# Varying an antibody against a streptococcal acyl carrier protein

The target is acyl carrier protein from Streptococcus, which carries growing acyl chains during fatty acid synthesis. The binding site covers its N-terminus, its first helix, the following loop and one residue of a later helix.

Target sequence: MTKDEIYARIQKILVEQKGEDFLISPDLSLNDQIAEDSVEVMEFVISLEDEFGMDISDHDIENLTTLSDIVSYIQNKNVR

The binder is an antibody Fv with a heavy chain (HC) and a light chain (LC).

Starting design: VH: QITLKESGPTLVKPTQTLTLTCTVSGFSLTEFSVHWIRQPPGKALEWLGVIDDDGQLAYNAAFMSRLTITKDNSKNQVVLTMNNMDPVDTATYYCARYIIFVLAFDYWGQGTLVTVSS VL: DIQMTQSPSSLSASVGDRVTITCKASQDIGRLLAWYQQKPGKAPKLLIYDASRRDTGVPDRFSGSGYGTDFTFTISSLQPEDIATYFCQQSLETPHTFGQGTKLEIK

Predicted complex (target, then binder):
């Protein structure tokens, strides 16, 4: 799965959760810009798990800082 | 100044292999994906495939058996190879840059018309 | 594959007219829609992305709206230089699919 495809699906999730005016960039911060608290982080992570058919461990979540990190993580888990 | 330019043969015989080169300038192939898109005369644009910044590929299933996309990051070149050309493959072929956070094709080459004819 | 159905296929209008073109996706694509202008013999030019956002340098008479499956592109006051074919593109998934185009002519 290309990074282009992963970003497109993530943008759709983010717009659904944050509103139609939400701006997306590769350096978008998970803990500051995507989510304001741990509930929003987990809501977003569950959406990623559902969309991409994967489990994201608590340990891995702690190491995901930006949208670019998240895309690379998903790409590496889906590469065969 | 960002540019893309397609180069290669403009006339190909049926069954031959088409090779087109997209030469880019003003941006790095290690940072952006490049897509190939064609337009048959008087018809809609058809997406062919992509090579992303990490070299991952996706192809349109309708052309997948005949397509190969490769790149050389140091030469700023993306290469399309399409086997077994047929007259219905006559089209203008474009390479285009895709911006991930825009999710659209912001820069296109001028295109090259490839005619497939006996 | 996501089908993009565009209407009308052609349109004739006078300078100063408001022009509206629609695009319908075969499934929910959110806001992941772009609009392009293509003049004869030229490459497409990006006008609108994310359904409603103008690309840099695009005049503000061009606008877009919509979400989900139904999208609209509008030229608020048609100018002579706007003669072109216009088409939409979905960016949710590959293959990225395009509308068949709307050929715009001046009366």
């Amino acid at each position: 799965m290309t990074k282009d495809e992963i970003y497109a699906r993530i943008q759709k999730i983010l717009v659904e959760q944050k509103g139609e005016d939400f701006l997306i960039s590769p350096d978008l911060s998970l803990n500051d810009q995507i989510a304001e608290d741990s509930v929003e982080v987990m809501e977003f992570v569950i959406s990623l798990e559902d969309e991409f058919g994967m489990d994201i461990s608590d340990h891995d979540i702690e190491n995901l800082t930006t949208l670019s990190d998240i895309v690379s993580y998903i790409q590496n888990k889906n590469v065969r | 100044q960002i540019t893309l330019k397609e180069s290669g043969p403009t006339l190909v015989k049926p069954t031959q292999t088409l090779t087109l080169t997209c030469t880019v300038s003003g941006f790095s192939l290690t940072e952006f994906s490049v897509h190939w898109i064609r337009q048959p005369p008087g018809k809609a644009l058809e997406w062919l495939g992509v090579i992303d910044d990490d070299g991952q590929l996706a192809y349109n299933a309708a052309f997948m058996s005949r397509l190969t996309i490769t790149k050389d990051n140091s030469k700023n070149q993306v290469v399309l190879t399409m086997n077994n050309m047929d007259p219905v493959d006559t089209a203008t072929y474009y390479c285009a840059r895709y911006i991930i956070f825009v999710l659209a094709f912001d820069y296109w080459g001028q295109g090259t018309l490839v005619t497939v004819s006996s | 594959d996501i089908q993009m159905t565009q209407s009308p296929s052609s349109l004739s209008a006078s300078v100063g007219d408001r022009v509206t073109i629609t695009c319908k996706a075969s499934q929910d694509i959110g806001r992941l829609l772009a609009w392009y202008q293509q003049k004869p013999g030229k490459a497409p030019k990006l006008l609108i992305y994310d359904a409603s956002r103008r690309d840099t340098g695009v005049p503000d008479r061009f606008s877009g709206s919509g979400y989900g499956t139904d999208f609209t592109f509008t030229i608020s006051s048609l100018q002579p230089e706007d003669i072109a074919t216009y088409f939409c593109q979905q960016s949710l998934e590959t293959p990225h699919t395009f509308g068949q185009g709307t050929k715009l002519e001046i009366k």

Numbering is sequential along each chain, and residues without an HC or LC label belong to the target. All structures and binding outcomes here are computed, not measured. Each design is made from, and compared with, the best so far, called the incumbent.

## 1. HC Ala58His and LC Gly30Glu

Which binds more strongly, this design or the start?

Prediction: The start does, and it remains the incumbent.

HC His58 rests against Thr2, which alanine only grazed, and LC Glu30 gains a salt bridge to Lys12. However, the pose shifts, breaking hydrogen bonds from HC Ser33 to Asp4 and from HC Asp52 to the Lys3 backbone. Those losses may outweigh the gains.

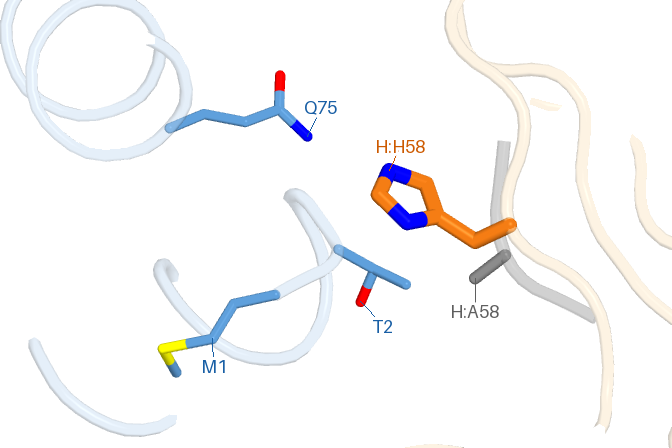
HC Ala58His near target Met1, Thr2 and Gln75, with the old binder laid onto the new pose (old side chain gray, new orange, target residues blue). Throughout, dashed lines are the polar contacts of just the one model drawn; the text goes by what most predictions agree on, which may be fewer bonds.

## 2. HC Gln56Val

If we swap in this valine, does the binder hold the target any differently?

Prediction: Yes, it holds on better and becomes the incumbent.

In CDR-H2, glutamine lay against Thr2 alone, whereas valine meets both Thr2 and Gln75. A compact, branched side chain probably fits this spot more snugly.

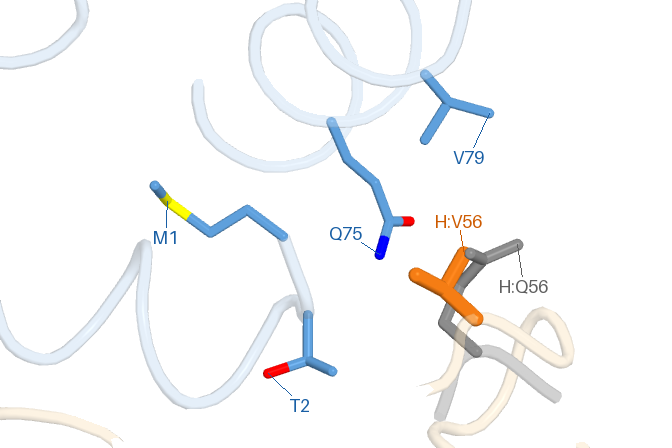
HC Gln56Val beside target Thr2, Gln75 and Val79.

## 3. HC Asp52Leu and HC Asp53Gln

What is the binding verdict on replacing these aspartates?

Prediction: Unfavorable, with far weaker binding. The incumbent stays.

HC Leu52 still touches Thr2 but cannot make the aspartate's hydrogen bonds to Gln75 and the Lys3 backbone. HC Gln53 gives up a salt bridge to Lys3. HC Asp54 loses its own bridge to that lysine, and HC Ser33 and HC His35 both release Asp4. The pair seems to unravel a polar network, though neither change is isolated.

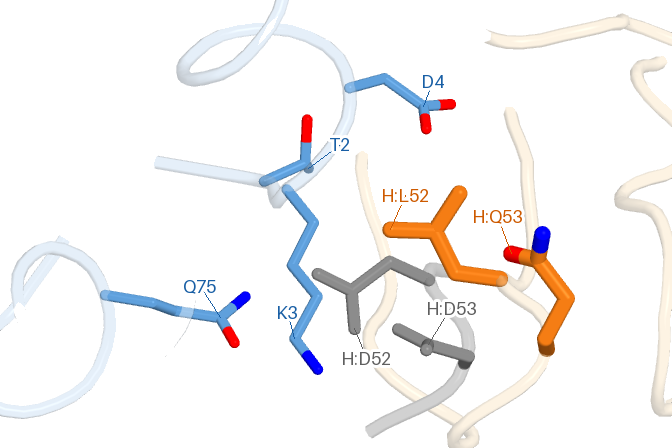
HC Asp52Leu and HC Asp53Gln with target Thr2, Lys3, Asp4 and Gln75.

## 4. HC Tyr98Phe and HC Ile100Val

Do these changes weaken or strengthen the grip?

Prediction: They strengthen it, and both are carried forward.

Each trims a CDR-H3 side chain. HC Phe98 stays against Asp4 without the hydroxyl, while HC Val100 keeps Tyr7 and adds Pro26. HC Phe101 now reaches Ser25, and HC Leu103 reaches Ile24. Together, the smaller residues may let CDR-H3 settle closer to the target's loop.

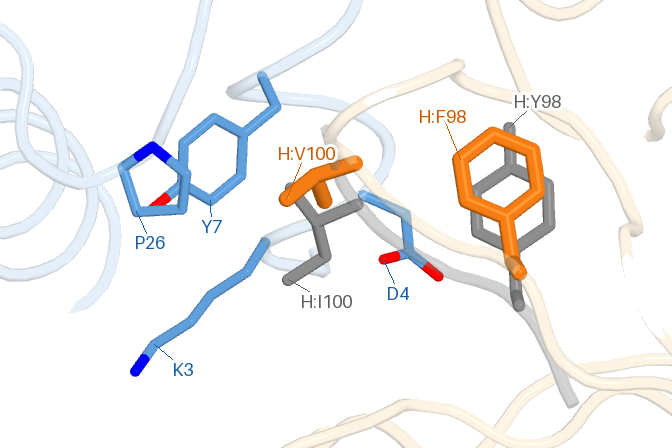
HC Ile100Val and HC Tyr98Phe among target Lys3, Asp4, Tyr7 and Pro26.

## 5. HC Ser33Thr and LC Leu32Glu

How does this pair rank against the incumbent?

Prediction: The incumbent binds far more strongly and is kept.

In CDR-H1, HC Thr33 preserves the hydrogen bond to Asp4. In CDR-L1, leucine covered Ala8 and Gln11; glutamate keeps Gln11 and bonds to the Lys12 backbone, but leaves Ala8. Burying a charge against the helix is a plausible cost, although threonine's extra methyl may also matter.

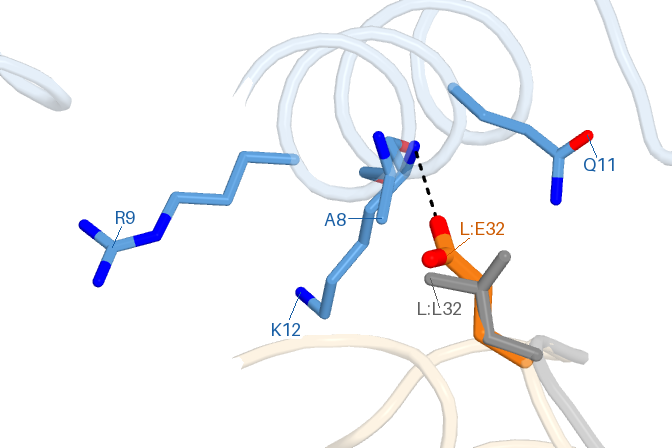
LC Leu32Glu facing target Ala8, Arg9, Gln11 and Lys12.

## 6. HC Ser33Arg and LC Gly30Tyr

With these two swapped in, does the hold change?

Prediction: Yes, the binder loses much of its hold, so the incumbent stands.

HC Ser33 bonded to Asp4, and LC Gly30 just brushed Lys12. The new design cannot be placed reliably on the target, so its contacts are unknown. Arginine could complement Asp4 in charge, but one or both positions may lack room for a large residue.

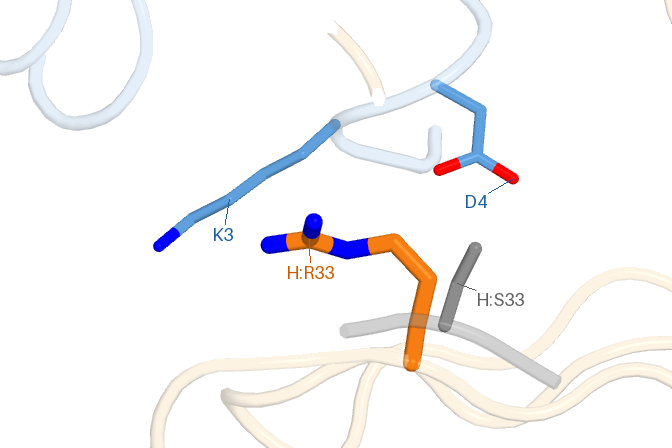
HC Ser33Arg near target Lys3 and Asp4.

## 7. LC Ser91Tyr

What is the verdict on this CDR-L3 tyrosine?

Prediction: Unfavorable. Binding weakens, and serine stays.

Both residues make only glancing contact with Ala8, so the ring adds no useful packing. Meanwhile, the framework residue LC Tyr67 loses contact with Glu20. The added bulk may disturb how the light chain sits, but the local contacts explain little.

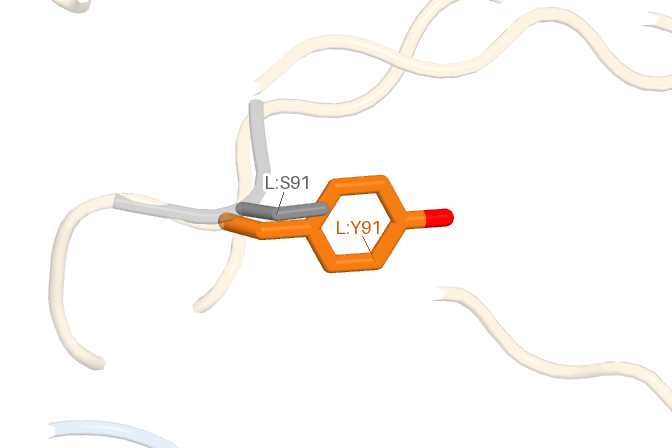
LC Ser91Tyr, with no target residue near enough to draw.

## 8. LC Thr94Tyr

Does tyrosine here tighten or loosen the grip?

Prediction: It loosens it, and the change is dropped.

In CDR-L3, threonine both touches and hydrogen-bonds to Glu5. Tyrosine lies against Thr2 and Glu5 but moves its hydrogen bond to Thr2. Elsewhere, CDR-H3 loses contacts with Ile24 and Pro26, and LC Arg53 loses its bond to the Asp21 backbone. The longer side chain may ease the binder away from the target's loop.

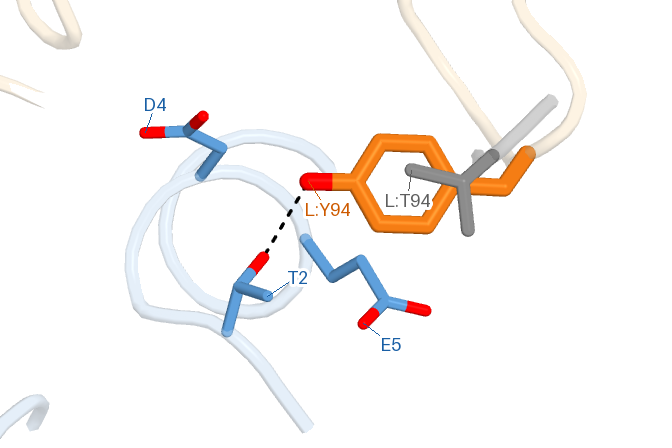
LC Thr94Tyr with target Thr2, Asp4 and Glu5.

## 9. LC Arg31His and LC Thr94Tyr

Which is the stronger binder, this design or the incumbent?

Prediction: The incumbent, by a wide margin.

LC Tyr94 repeats its contacts from design 8. In CDR-L1, arginine lay along Val15 and bonded to the Glu20 and Phe22 backbones, while histidine only rests on Glu20. The steeper fall than with tyrosine alone implicates histidine in this combination. Its rigid ring may sit awkwardly here, so the missing bonds need not be the cause.

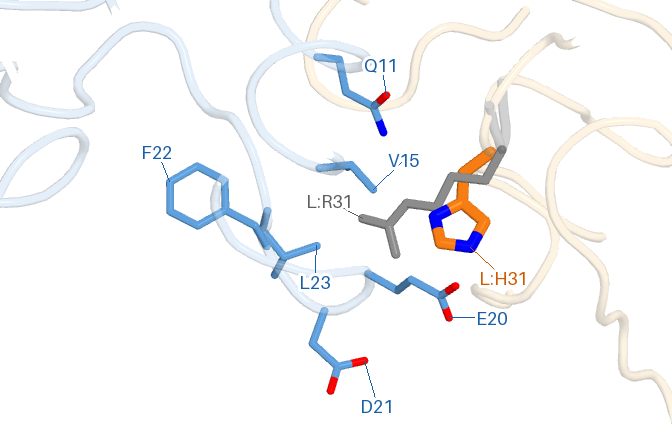
LC Arg31His near target Val15, Glu20 and Phe22.

## 10. HC Asp52Ser and HC Val56Leu

If we make these CDR-H2 changes, does the binder hold on differently?

Prediction: Yes, it loses hold, and neither change is kept.

HC Ser52 scarcely reaches Thr2 and lacks the aspartate's bonds to Lys3 and Gln75. HC Leu56 keeps Thr2 but loses Gln75, and HC Asp53 no longer pairs with Lys3. As in design 3, the loss of anchoring at Lys3 and Gln75 is a likely cause.

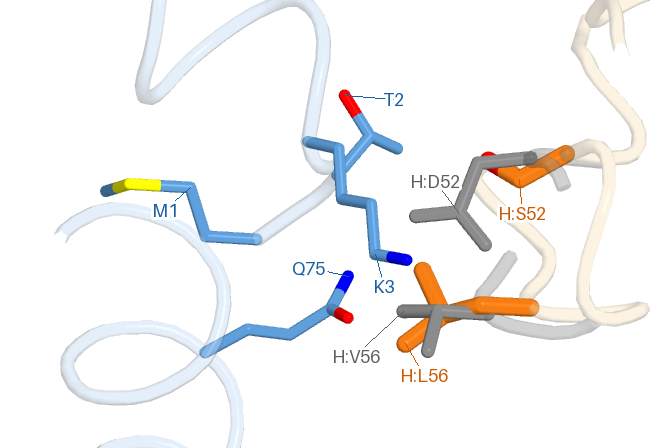
HC Val56Leu and HC Asp52Ser beside target Thr2, Lys3 and Gln75.

## 11. HC Phe101Leu and LC Thr94Asp

What is the binding verdict on this combination?

Prediction: Indifferent, with no real change. The incumbent remains.

HC Leu101 keeps the phenylalanine's contact with Ser25 but not with Pro26. LC Asp94 trades a hydrogen bond and packing with Glu5 for a like charge close to it. Both look costly, and a new contact between LC Glu93 and Glu5 also brings like charges together, so the contacts do not explain the tie.

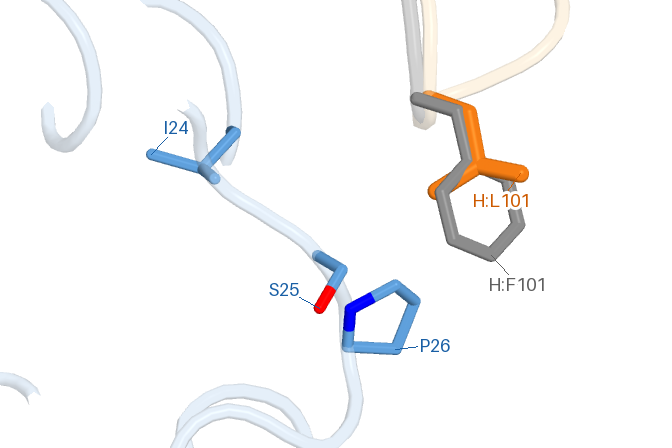
HC Phe101Leu alongside target Ile24, Ser25 and Pro26.

## 12. LC Ile29Val and LC Gly30Arg

Would you expect these changes to weaken or strengthen the grip?

Prediction: They weaken it greatly and are discarded.

Both original CDR-L1 residues only skim Lys12, and the new design has no dependable modelled pose. Arginine might repel Lys12. Yet designs with glutamate or tyrosine here also lose, which suggests a need for glycine's small size or flexibility. Each includes a second change, so this remains uncertain.

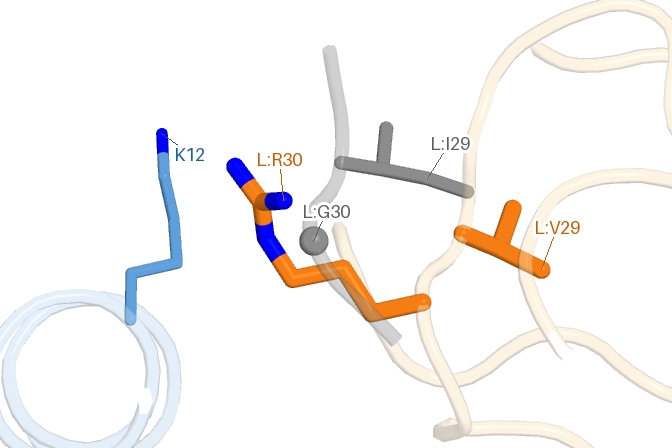
LC Gly30Arg and LC Ile29Val near target Lys12.

## 13. HC Asp54Ala and LC Arg31Gly

Ranked against the incumbent, where does this design fall?

Prediction: It appears stronger and becomes the incumbent.

HC Ala54 gives up a salt bridge and only grazes Lys3 and Gln75. LC Gly31 keeps none of the arginine's contacts with Val15, Glu20 and Phe22. LC Asp50 also loses its bond to Gln11, while LC Glu93 comes to rest against Glu5. These contacts do not account for the gain, but the two long or charged side chains are evidently dispensable when removed together.

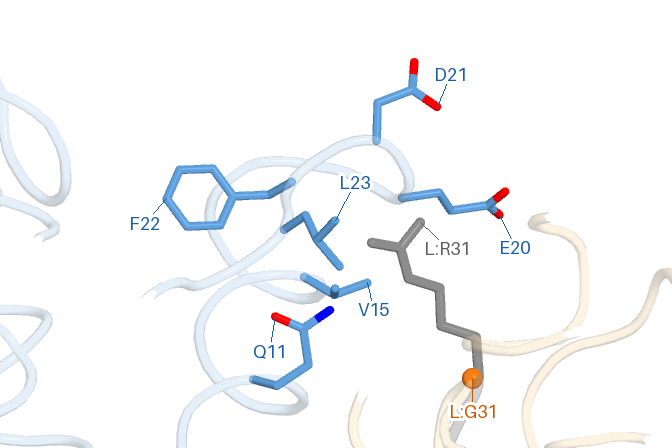
LC Arg31Gly with target Val15, Glu20 and Phe22.

## 14. HC Phe98Trp and HC Leu103Val

Does swapping in this CDR-H3 pair alter the hold?

Prediction: Yes, the hold weakens, and the incumbent stays.

HC Trp98 meets Asp4 as phenylalanine did. HC Leu103 spanned Tyr7, Ala8 and Gln11, but the shorter valine reaches only Ala8. HC Phe101 also leaves Ser25 and Pro26. New polar links from the light chain to Gln11 and Asp21 apparently fail to repay the lost packing, and either change could be responsible.

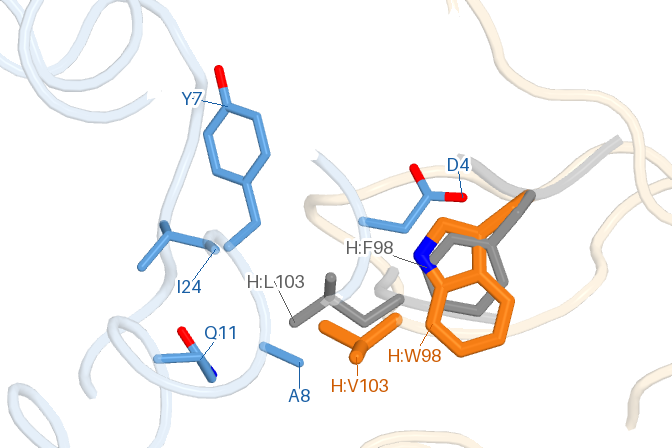
HC Leu103Val and HC Phe98Trp among target Asp4, Tyr7, Ala8 and Gln11.

## 15. HC Ile99Asp and HC Phe101Arg

What is the verdict on placing these charges in CDR-H3?

Prediction: Favorable. Binding is stronger, and both changes are kept.

Neither HC Ile99 nor its replacement makes lasting contact with the target. HC Arg101 retains Pro26 but loses Ser25, so direct contacts offer no explanation. The pair might stabilize the shape of CDR-H3, or arginine might suit the acidic target.

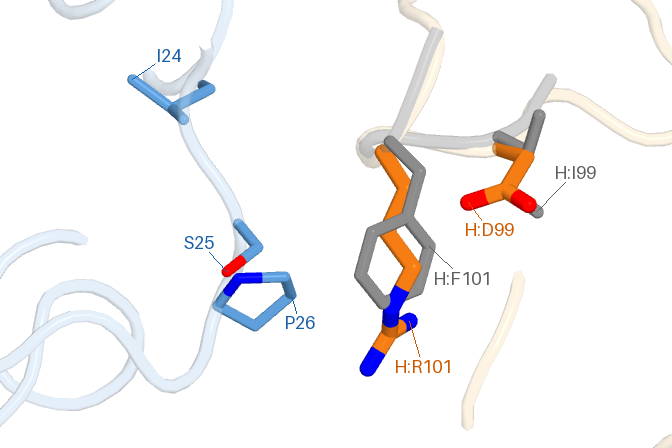
HC Phe101Arg and HC Ile99Asp with target Ile24, Ser25 and Pro26.

## The best design and what the target wants

Design 15 is the best overall and is predicted to bind far better than the start. It carries HC Asp54Ala, HC Gln56Val, HC Tyr98Phe, HC Ile99Asp, HC Ile100Val, HC Phe101Arg and LC Arg31Gly.

Final sequence: VH: QITLKESGPTLVKPTQTLTLTCTVSGFSLTEFSVHWIRQPPGKALEWLGVIDDAGVLAYNAAFMSRLTITKDNSKNQVVLTMNNMDPVDTATYYCARFDVRVLAFDYWGQGTLVTVSS VL: DIQMTQSPSSLSASVGDRVTITCKASQDIGGLLAWYQQKPGKAPKLLIYDASRRDTGVPDRFSGSGYGTDFTFTISSLQPEDIATYFCQQSLETPHTFGQGTKLEIK

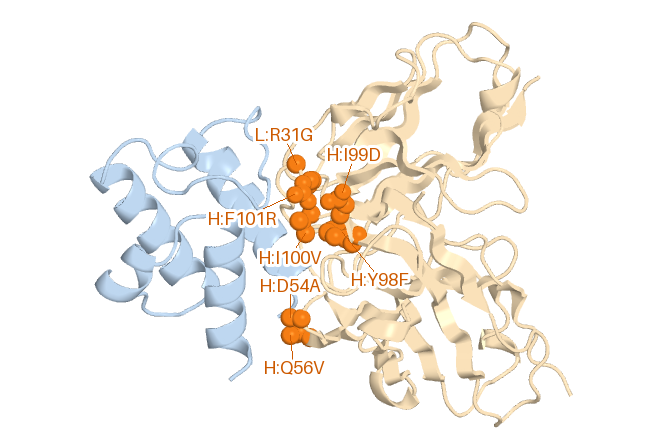
The final complex, with the target pale blue, the binder pale orange and side chains that differ from the start as orange spheres.

At the target's N-terminus, the predictions favor a polar anchor: HC Ser33 and HC His35 bonding to Asp4, HC Asp52 bonding to Gln75 and the Lys3 backbone, and HC Asp53 pairing with the Lys3 charge.

Around it they favor nonpolar side chains of fitting size: HC Val56 on Thr2 and Gln75, HC Phe98 on Asp4, HC Val100 on Tyr7 and Pro26, and HC Leu103 and LC Leu32 on Ala8 and Gln11. LC Thr94 on Glu5, LC Asp28 on Lys12 and LC Tyr67 on Val15 and Glu20 extend the interface, though the last two are never varied. HC positions 54, 99 and 101 tolerate very different chemistry, and LC position 31 accepts glycine.

The predictions disfavor tyrosine at LC positions 91 and 94. On evidence from paired changes, they also disfavor replacing HC Asp52, enlarging HC Ser33 or LC Gly30, shortening HC Leu103, and placing histidine at LC position 31 or glutamate at LC position 32. An added salt bridge or hydrogen bond does not by itself ensure better predicted binding.